# Designing a helical minibinder against a DUF7698 protein

The target, a DUF7698 family protein from Eubacterium: MKKIKLFEDLEKGIVNYKEVKFNNTLYVAYQHAKQSGNDLIDFDEVIWDRDVEDIMDFCKENDIKQFTISSTYSSLIETVALFEENGAKLRGLTKTKSCIKDYMTGEPKMIPAFLMVI

The starting binder, 88 residues long: NSKEELLRRIREAKEEVDELEKIAEKAGNNKVYLRLIAVMHNLERLEEKVEHTEDPEHIKLLMEKFDYVMDNLEDAVKELKEFLKEQQ

Predicted complex (target, then binder):
């Protein structure tokens, strides 16, 4: 998974979190990817439409060419459409490690995800 | 009902996290502070989802996500407690 300098510097205290603005949706997704061991950042359901532009800008600024979105409940059809209006393309289906663990193994439960490319 | 109970638990957790954020900030532990900020953001996202659904199956899935967030909170609290002990 690609290391994001701003978020690493924030955690180390090199950058003061009170003096920079960042979208917490991006930070939470980055942290989940690190904790789960995902190769691609999964942005989950993307609840707020305004986050779509922030995600696209974040990917461009950090040379991220691929990401996933996923839901255990929603089809995400409207979310995919919004991303395609903003310059991403649905490549196909993949799997991502979810926040929920498999009861029998203790490993993250693998869930279907949409692979989005820029 | 389960929706109102989950909302109550989320809001209660947000109050706890807000107080813990202040403690971590005063203690100077940047890593724990940022983990608590992430927990608060996840609680806000959950609250939004719960407020906008009436489907019992959706609420059941959101309860599982709440448990995950609370596990992350528990880990952050454990780390904060260890940090404060080392300062004594």
């Amino acid at each position: 998974m690609k290391k994001i300098k701003l978020f690493e510097d924030l955690e180390k205290g090199i950058v003061n979190y009170k003096e920079v603005k960042f979208n917490n949706t991006l930070y939470v997704a980055y942290q989940h990817a690190k904790q789960s061991g995902n190769d691609l950042i999964d942005f989950d359901e993307v609840i707020w439409d305004r986050d779509v532009e922030d995600i696209m800008d974040f990917c461009k600024e950090n040379d991220i060419k691929q990401f996933t979105i996923s839901s255990t409940y929603s089809s995400l059809i409207e979310t995919v459409a919004l991303f395609e209006e903003n310059g991403a393309k649905l490549r196909g289906l993949t799997k991502t490690k979810s926040c929920i663990k498999d009861y029998m193994t203790g490993e993250p439960k693998m869930i279907p995800a949409f692979l989005m490319v820029i | 009902n389960s929706k109102e109970e989950l909302l109550r638990r989320i809001r209660e957790a947000k109050e706890e996290v807000d107080e813990l954020e202040k403690i971590a900030e005063k203690a100077g532990n940047n890593k724990v502070y940022l983990r608590l900020i992430a927990v608060m953001h996840n609680l806000e996202r959950l609250e939004e989802k719960v407020e906008h659904t009436e489907d019992p199956e959706h609420i059941k899935l959101l309860m599982e996500k709440f448990d995950y967030v609370m596990d992350n909170l528990e880990d952050a609290v454990k780390e904060l407690k260890e940090f404060l002990k080392e300062q004594q």

The site runs from the target's Leu10, Tyr17 and Tyr27, past Thr25 and Val28, to loops bearing Asp44, Glu45, Ile47, Trp48, Tyr73 and Cys99. The binder meets it mainly with helices 2 and 3. All structures here are modelled, and every verdict on binding is a prediction drawn from them, not a measurement.

Each step modifies the working design, the best so far. Substituted residues belong to the binder, and the partners they touch belong to the target.

## The helical face

Step 1 is Y33L/I37M/Y68H. Tyr33 rests on the target's Tyr17, Ile37 grazes Asn24, and Tyr68 hydrogen-bonds to His32 and Gln35. Following these substitutions, the target is predicted to be bound less well than by the working design. Met37 reaches Tyr17 and Phe22, but His68 trades tyrosine's hydrogen bonds for one to the Cys99 backbone. The binder's Lys65 also loses its salt bridge to Asp44, which may contribute.

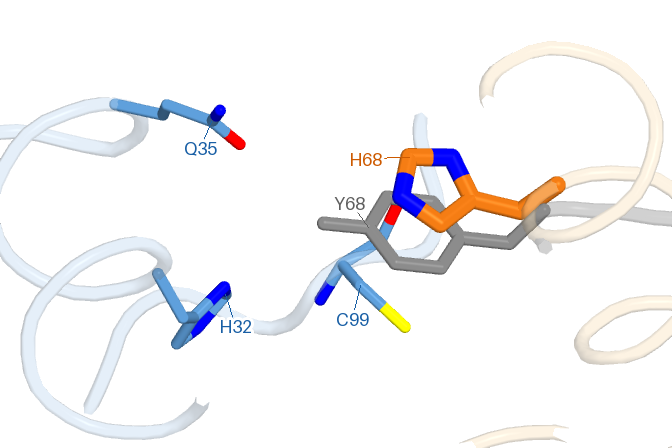
Y68H beside the target's His32, Gln35 and Cys99, with the old side chain gray, the new one orange and target residues blue. Each close-up shows one of several predicted models, with close polar atoms joined by dashes; the text follows the consensus of the predictions, so the two can differ.

Step 2, A38Q/L61Y, enlarges residues lying against the target's Tyr27 and Tyr73, respectively. Predicted binding is far down. Both contacts survive and Tyr61 adds a hydrogen bond to Asp44, but the binder's His41 leaves Val28. The added bulk may unsettle the fit.

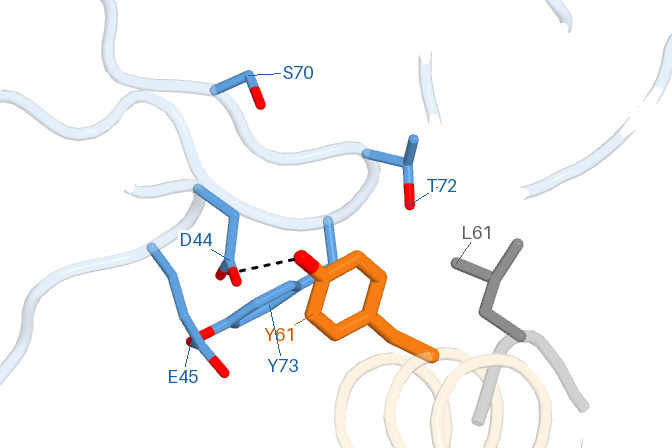
L61Y near the target's Asp44, Glu45 and Tyr73.

Step 3 is K31D/R45I/K49V. Lys31 brushes the target's Glu11, while Arg45 and Lys49 both pair with Asp44, and Lys49 also with Glu45. In the computed complex, this variant binds much less favorably. No reliable placement emerges, plausibly because so much positive charge is removed opposite an acidic surface.

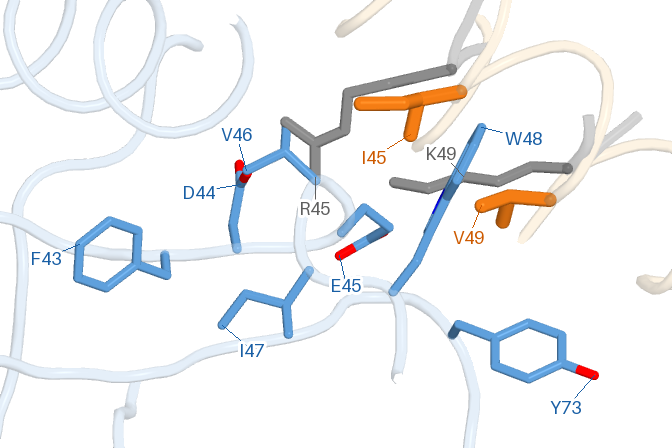
R45I/K49V with the target's Asp44, Glu45, Ile47 and Trp48.

Step 4, Y33V/E48V/Y68Q, replaces side chains that contact the target's Tyr17, Trp48 and His32/Gln35, respectively. Predicted binding stays about level, and the working design is retained. Val48 hardly reaches Trp48 and Gln68 keeps only the Cys99 contact, but the binder's Ile37 settles against Tyr17 and Phe22, perhaps compensating.

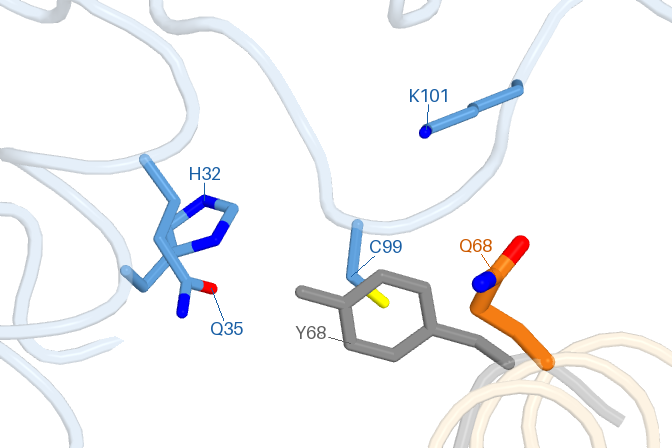
Y68Q near the target's His32, Gln35 and Cys99.

## Opposite the acidic loop

Step 5 is N42D/R45L. Asn42 skims the target's Val28, and Arg45 lies along Ile47 and Trp48 while pairing with Asp44. Under this pair, expected affinity goes down sharply. Leu45 packs against Val46 and Trp48 but cannot form a salt bridge, and Asp42 adds negative charge near an acidic region. Either could be costly.

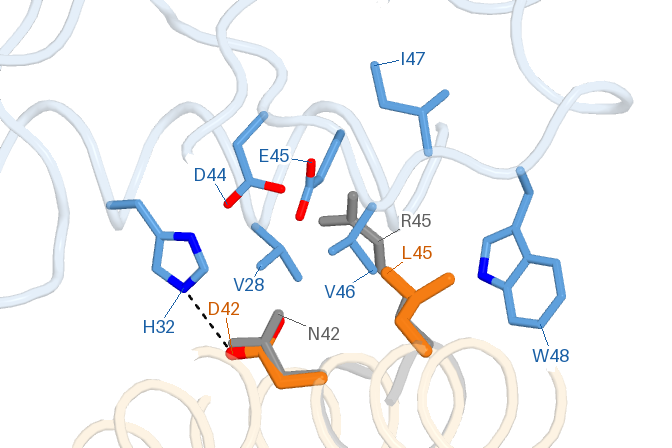
N42D/R45L among the target's Val28, His32, Asp44 and Trp48.

Step 6, E25D/R45K, changes the charged partners of the target's Lys18 and Asp44. The variant looks like a better binder in the model and becomes the working design. Asp25 keeps its salt bridge and adds a hydrogen bond to Tyr17, while Lys45 preserves arginine's contacts. Shorter side chains of the same charge may fit better, though neither is tested alone.

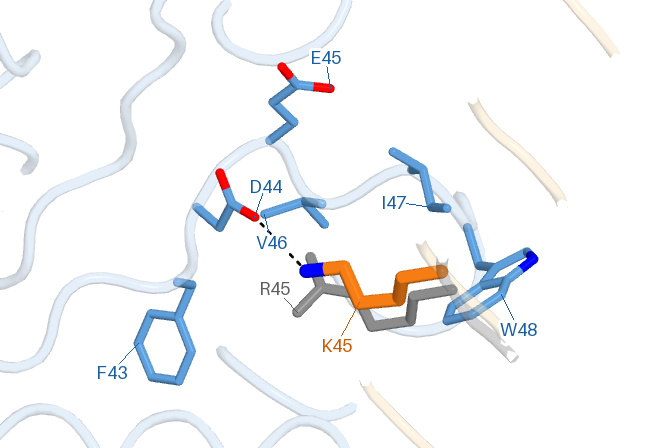
R45K beside the target's Asp44, Ile47 and Trp48.

## Around the aromatic patch

Step 7 is L34F/I37S/E64Q. Leu34 sits against the target's Leu10, Glu11 and Tyr27, while Ile37 and Glu64 only graze Asn24 and Ile100. Following these changes, the target is expected to be bound less well. Phe34 adds Phe22 and Gln64 packs against Ile100, so the contacts do not explain the decline. Serine's poor helix propensity is one possibility.

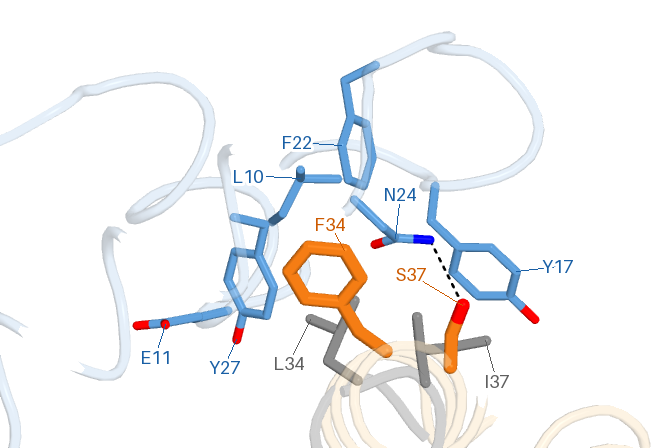
L34F/I37S near the target's Leu10, Phe22, Asn24 and Tyr27.

Step 8 is L34F/R35L/K49Q. Leu34 has the same partners as before, Arg35 has no lasting one, and Lys49 pairs with the target's Asp44 and Glu45. Predicted binding is far up, and all three substitutions are carried forward. Phe34 nestles among Leu10, Tyr17, Phe22 and Tyr27, and the binder's Asn30 gains a hydrogen bond to the Gly13 backbone. Leu35 makes only glancing contact, and Gln49 keeps Ile47 without the salt bridges. Aromatic packing is an attractive explanation, but step 7 shows that Phe34 does not guarantee a gain.

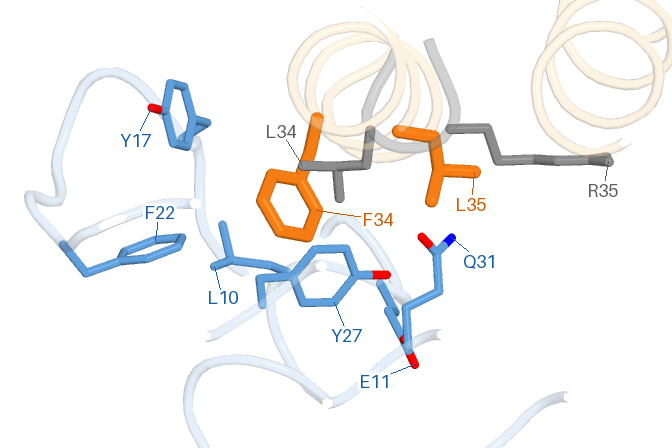
L34F/R35L with the target's Leu10, Tyr17, Phe22, Tyr27 and Gln31.

Step 9, F34L/N42D, alters the ring in that patch and an asparagine now resting on the target's Val28. Modelled binding drops. Leu34 loses Tyr17 and Phe22, the binder's Asn30 leaves Gly13, and Asp42 scarcely reaches Val28. This supports a role for the ring, although Asp42 may share the blame.

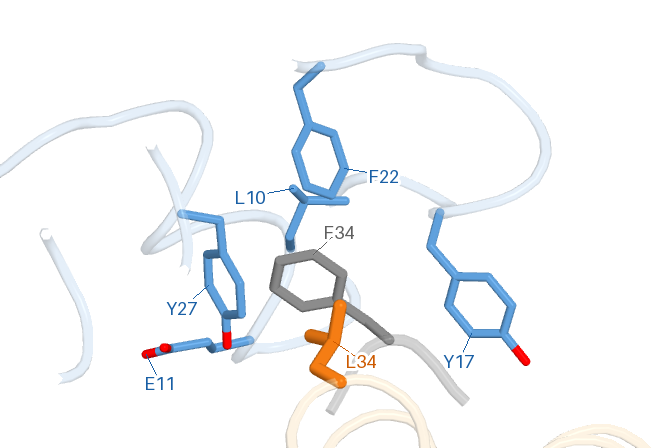
F34L near the target's Leu10, Tyr17, Phe22 and Tyr27.

## The flanking contacts

Step 10, N42L/Q49E/E64Q, changes residues packed against the target's Val28, Ile47 and Ile100, respectively. Computed affinity goes down steeply. Leu42 and Gln64 keep their partners, while Glu49 shifts to Val46. Repulsion from the acidic loop is a likely contributor.

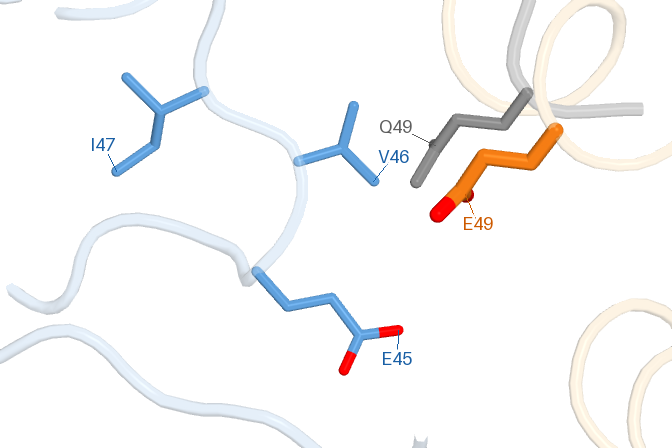
Q49E beside the target's Glu45, Val46 and Ile47.

Step 11 is D55V/Y68N. Asp55 hydrogen-bonds to the target's Tyr73, and Tyr68 contacts His32, Gln35 and Cys99. The variant looks like a much worse binder in the prediction. Val55 has no stable partner and Asn68 just brushes Cys99. Since glutamine at 68 is tolerated in step 4, the cause may be asparagine's shorter reach or the loss at 55.

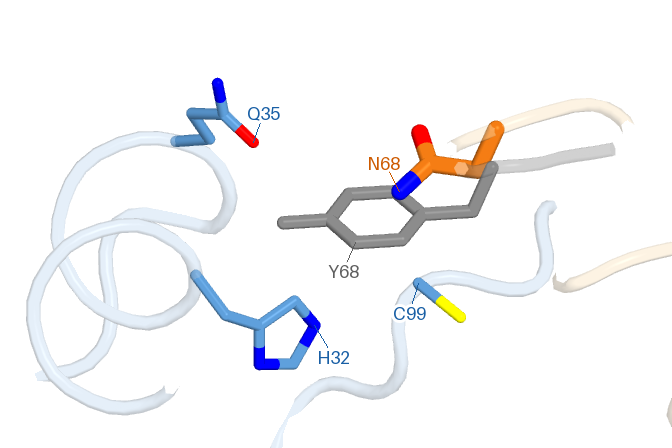
Y68N near the target's His32, Gln35 and Cys99.

Step 12 is N30A/K31H/L61I. Asn30 bonds to the target's Gly13 backbone, Lys31 lies against Glu11, and Leu61 against Ile100. Following these substitutions, the target is predicted to be bound far less well. His31 hydrogen-bonds to Glu11, but Ala30 cannot keep the Gly13 bond, and Ile61 moves to Tyr73. The binder's Ile37 and Ala38 also lose their packing, suggesting that helix 2 shifts.

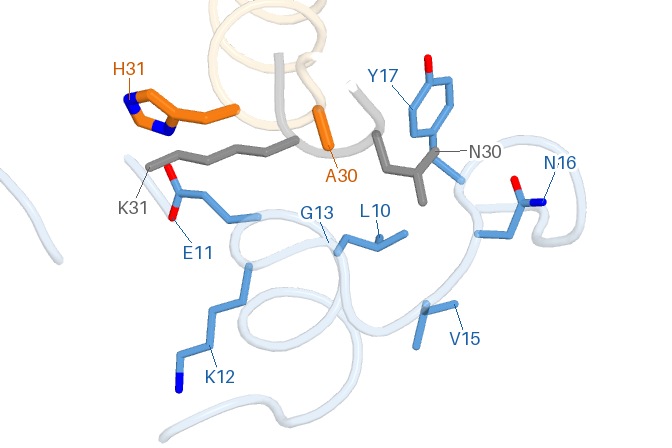
N30A/K31H near the target's Glu11, Gly13, Asn16 and Tyr17.

## Along helix 2 and its neighbors

Step 13 is F34N/K45R/L61N. Phe34 fills the target's aromatic patch, Lys45 pairs with Asp44, and Leu61 touches Ile100. Predicted binding is far down. Arg45 keeps lysine's contacts, Asn61 moves to Tyr73, and Asn34 hydrogen-bonds to the backbone of Leu10, Val15 and Tyr17. Those bonds probably cannot replace buried hydrophobic surface.

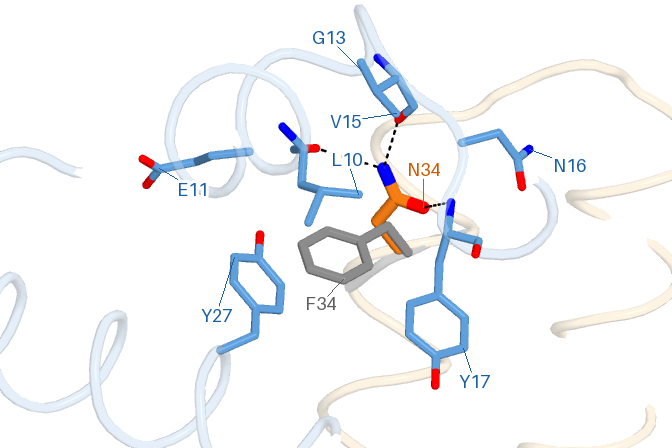
F34N among the target's Leu10, Val15, Tyr17 and Tyr27.

Step 14 is E44D/K45Y/H58M. The binder's Glu44 grazes the target's Trp48, Lys45 pairs with Asp44, and His58 rests on Tyr73. In the modelled complex, the variant binds much less favorably. Met58 retains Tyr73, while the new aspartate makes no lasting contact. Tyr45 keeps Trp48 and bonds to Thr25, but gives up the salt bridge, a likely cost.

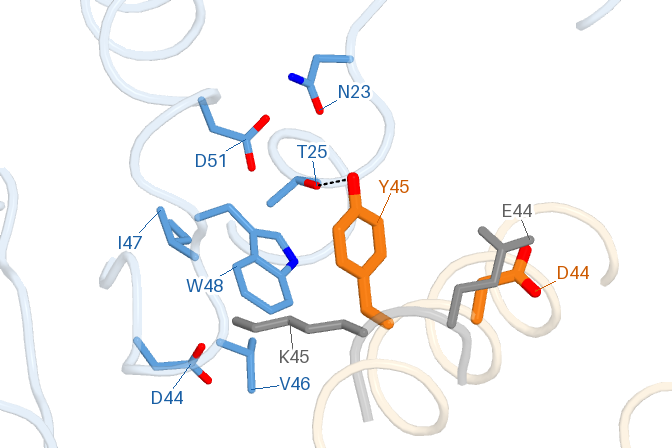
E44D/K45Y near the target's Thr25, Asp44 and Trp48.

Step 15 is L35I/K45M/D55S. Leu35 skims the target's Tyr27 and Gln31, Lys45 pairs with Asp44, and Asp55 bonds to Tyr73. Expected binding drops. Ile35 and Ser55 have no persistent partners. Met45 packs against Val28, Glu45, Val46 and Trp48, which may partly offset its missing charge.

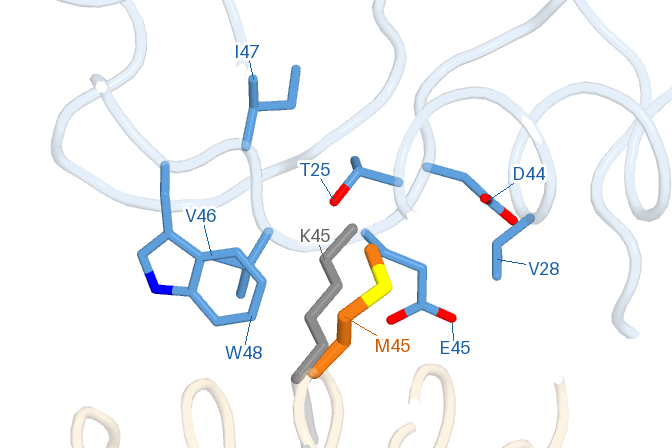
K45M with the target's Val28, Asp44, Val46 and Trp48.

Step 16 is E44K/K45L/K65E. Glu44 lies at the edge of the target's Trp48, both lysines pair with Asp44, and Lys65 also pairs with Glu45. Predicted affinity goes down sharply, and the model finds no dependable arrangement. Removing both lysines and adding an acid opposite the acidic loop probably outweighs the new Lys44.

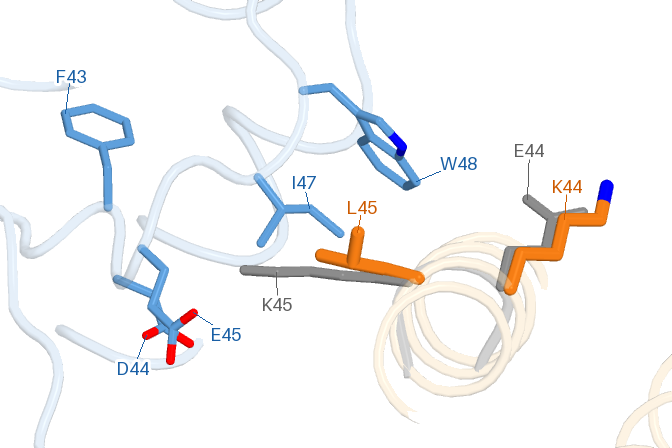
E44K/K45L laid onto the earlier design's pose, near the target's Asp44, Glu45 and Trp48.

## What the target wants

The best design comes from step 8 and carries E25D/L34F/R35L/R45K/K49Q. It is predicted to bind far better than the start, with a confidently modelled interface.

Its sequence: NSKEELLRRIREAKEEVDELEKIADKAGNNKVYFLLIAVMHNLEKLEEQVEHTEDPEHIKLLMEKFDYVMDNLEDAVKELKEFLKEQQ

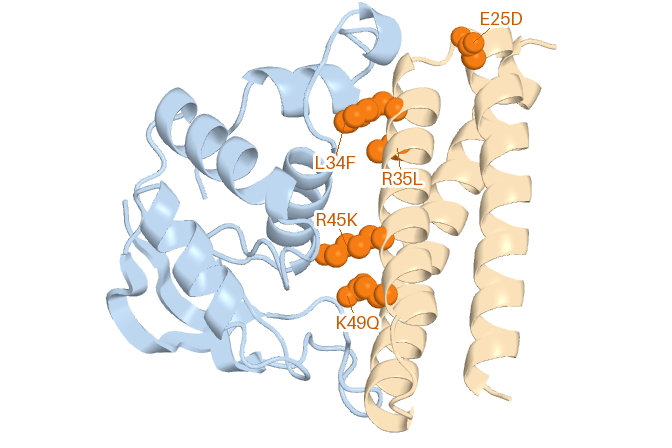
The final complex, with the target pale blue, the binder pale orange and side chains that differ from the start as orange spheres.

Because substitutions come in groups, preferences at single positions remain inferences. The predictions favor an aromatic ring at binder position 34, among the target's Leu10, Tyr17, Phe22 and Tyr27, with Asn30 bonding to the neighboring backbone. They favor long, positive side chains at 45 and 65, facing the target's Asp44 and Glu45, while neutral glutamine suffices at 49.

The favored design also keeps the binder's Asp25 against Lys18, His41 against Thr25, Asp55 and His58 against Tyr73, Leu61 against Ile100, and Tyr68 against Gln35 and Cys99. Of these, His41 is never varied, and position 68 shows some tolerance.

The predictions discourage uncharged residues at 45, acids at 42, 49 or 65, a small polar residue at 34, and loss of the hydrogen bond at 55. Above all, they favor hydrophobic packing at the aromatic patch together with positive charge at the acidic loop.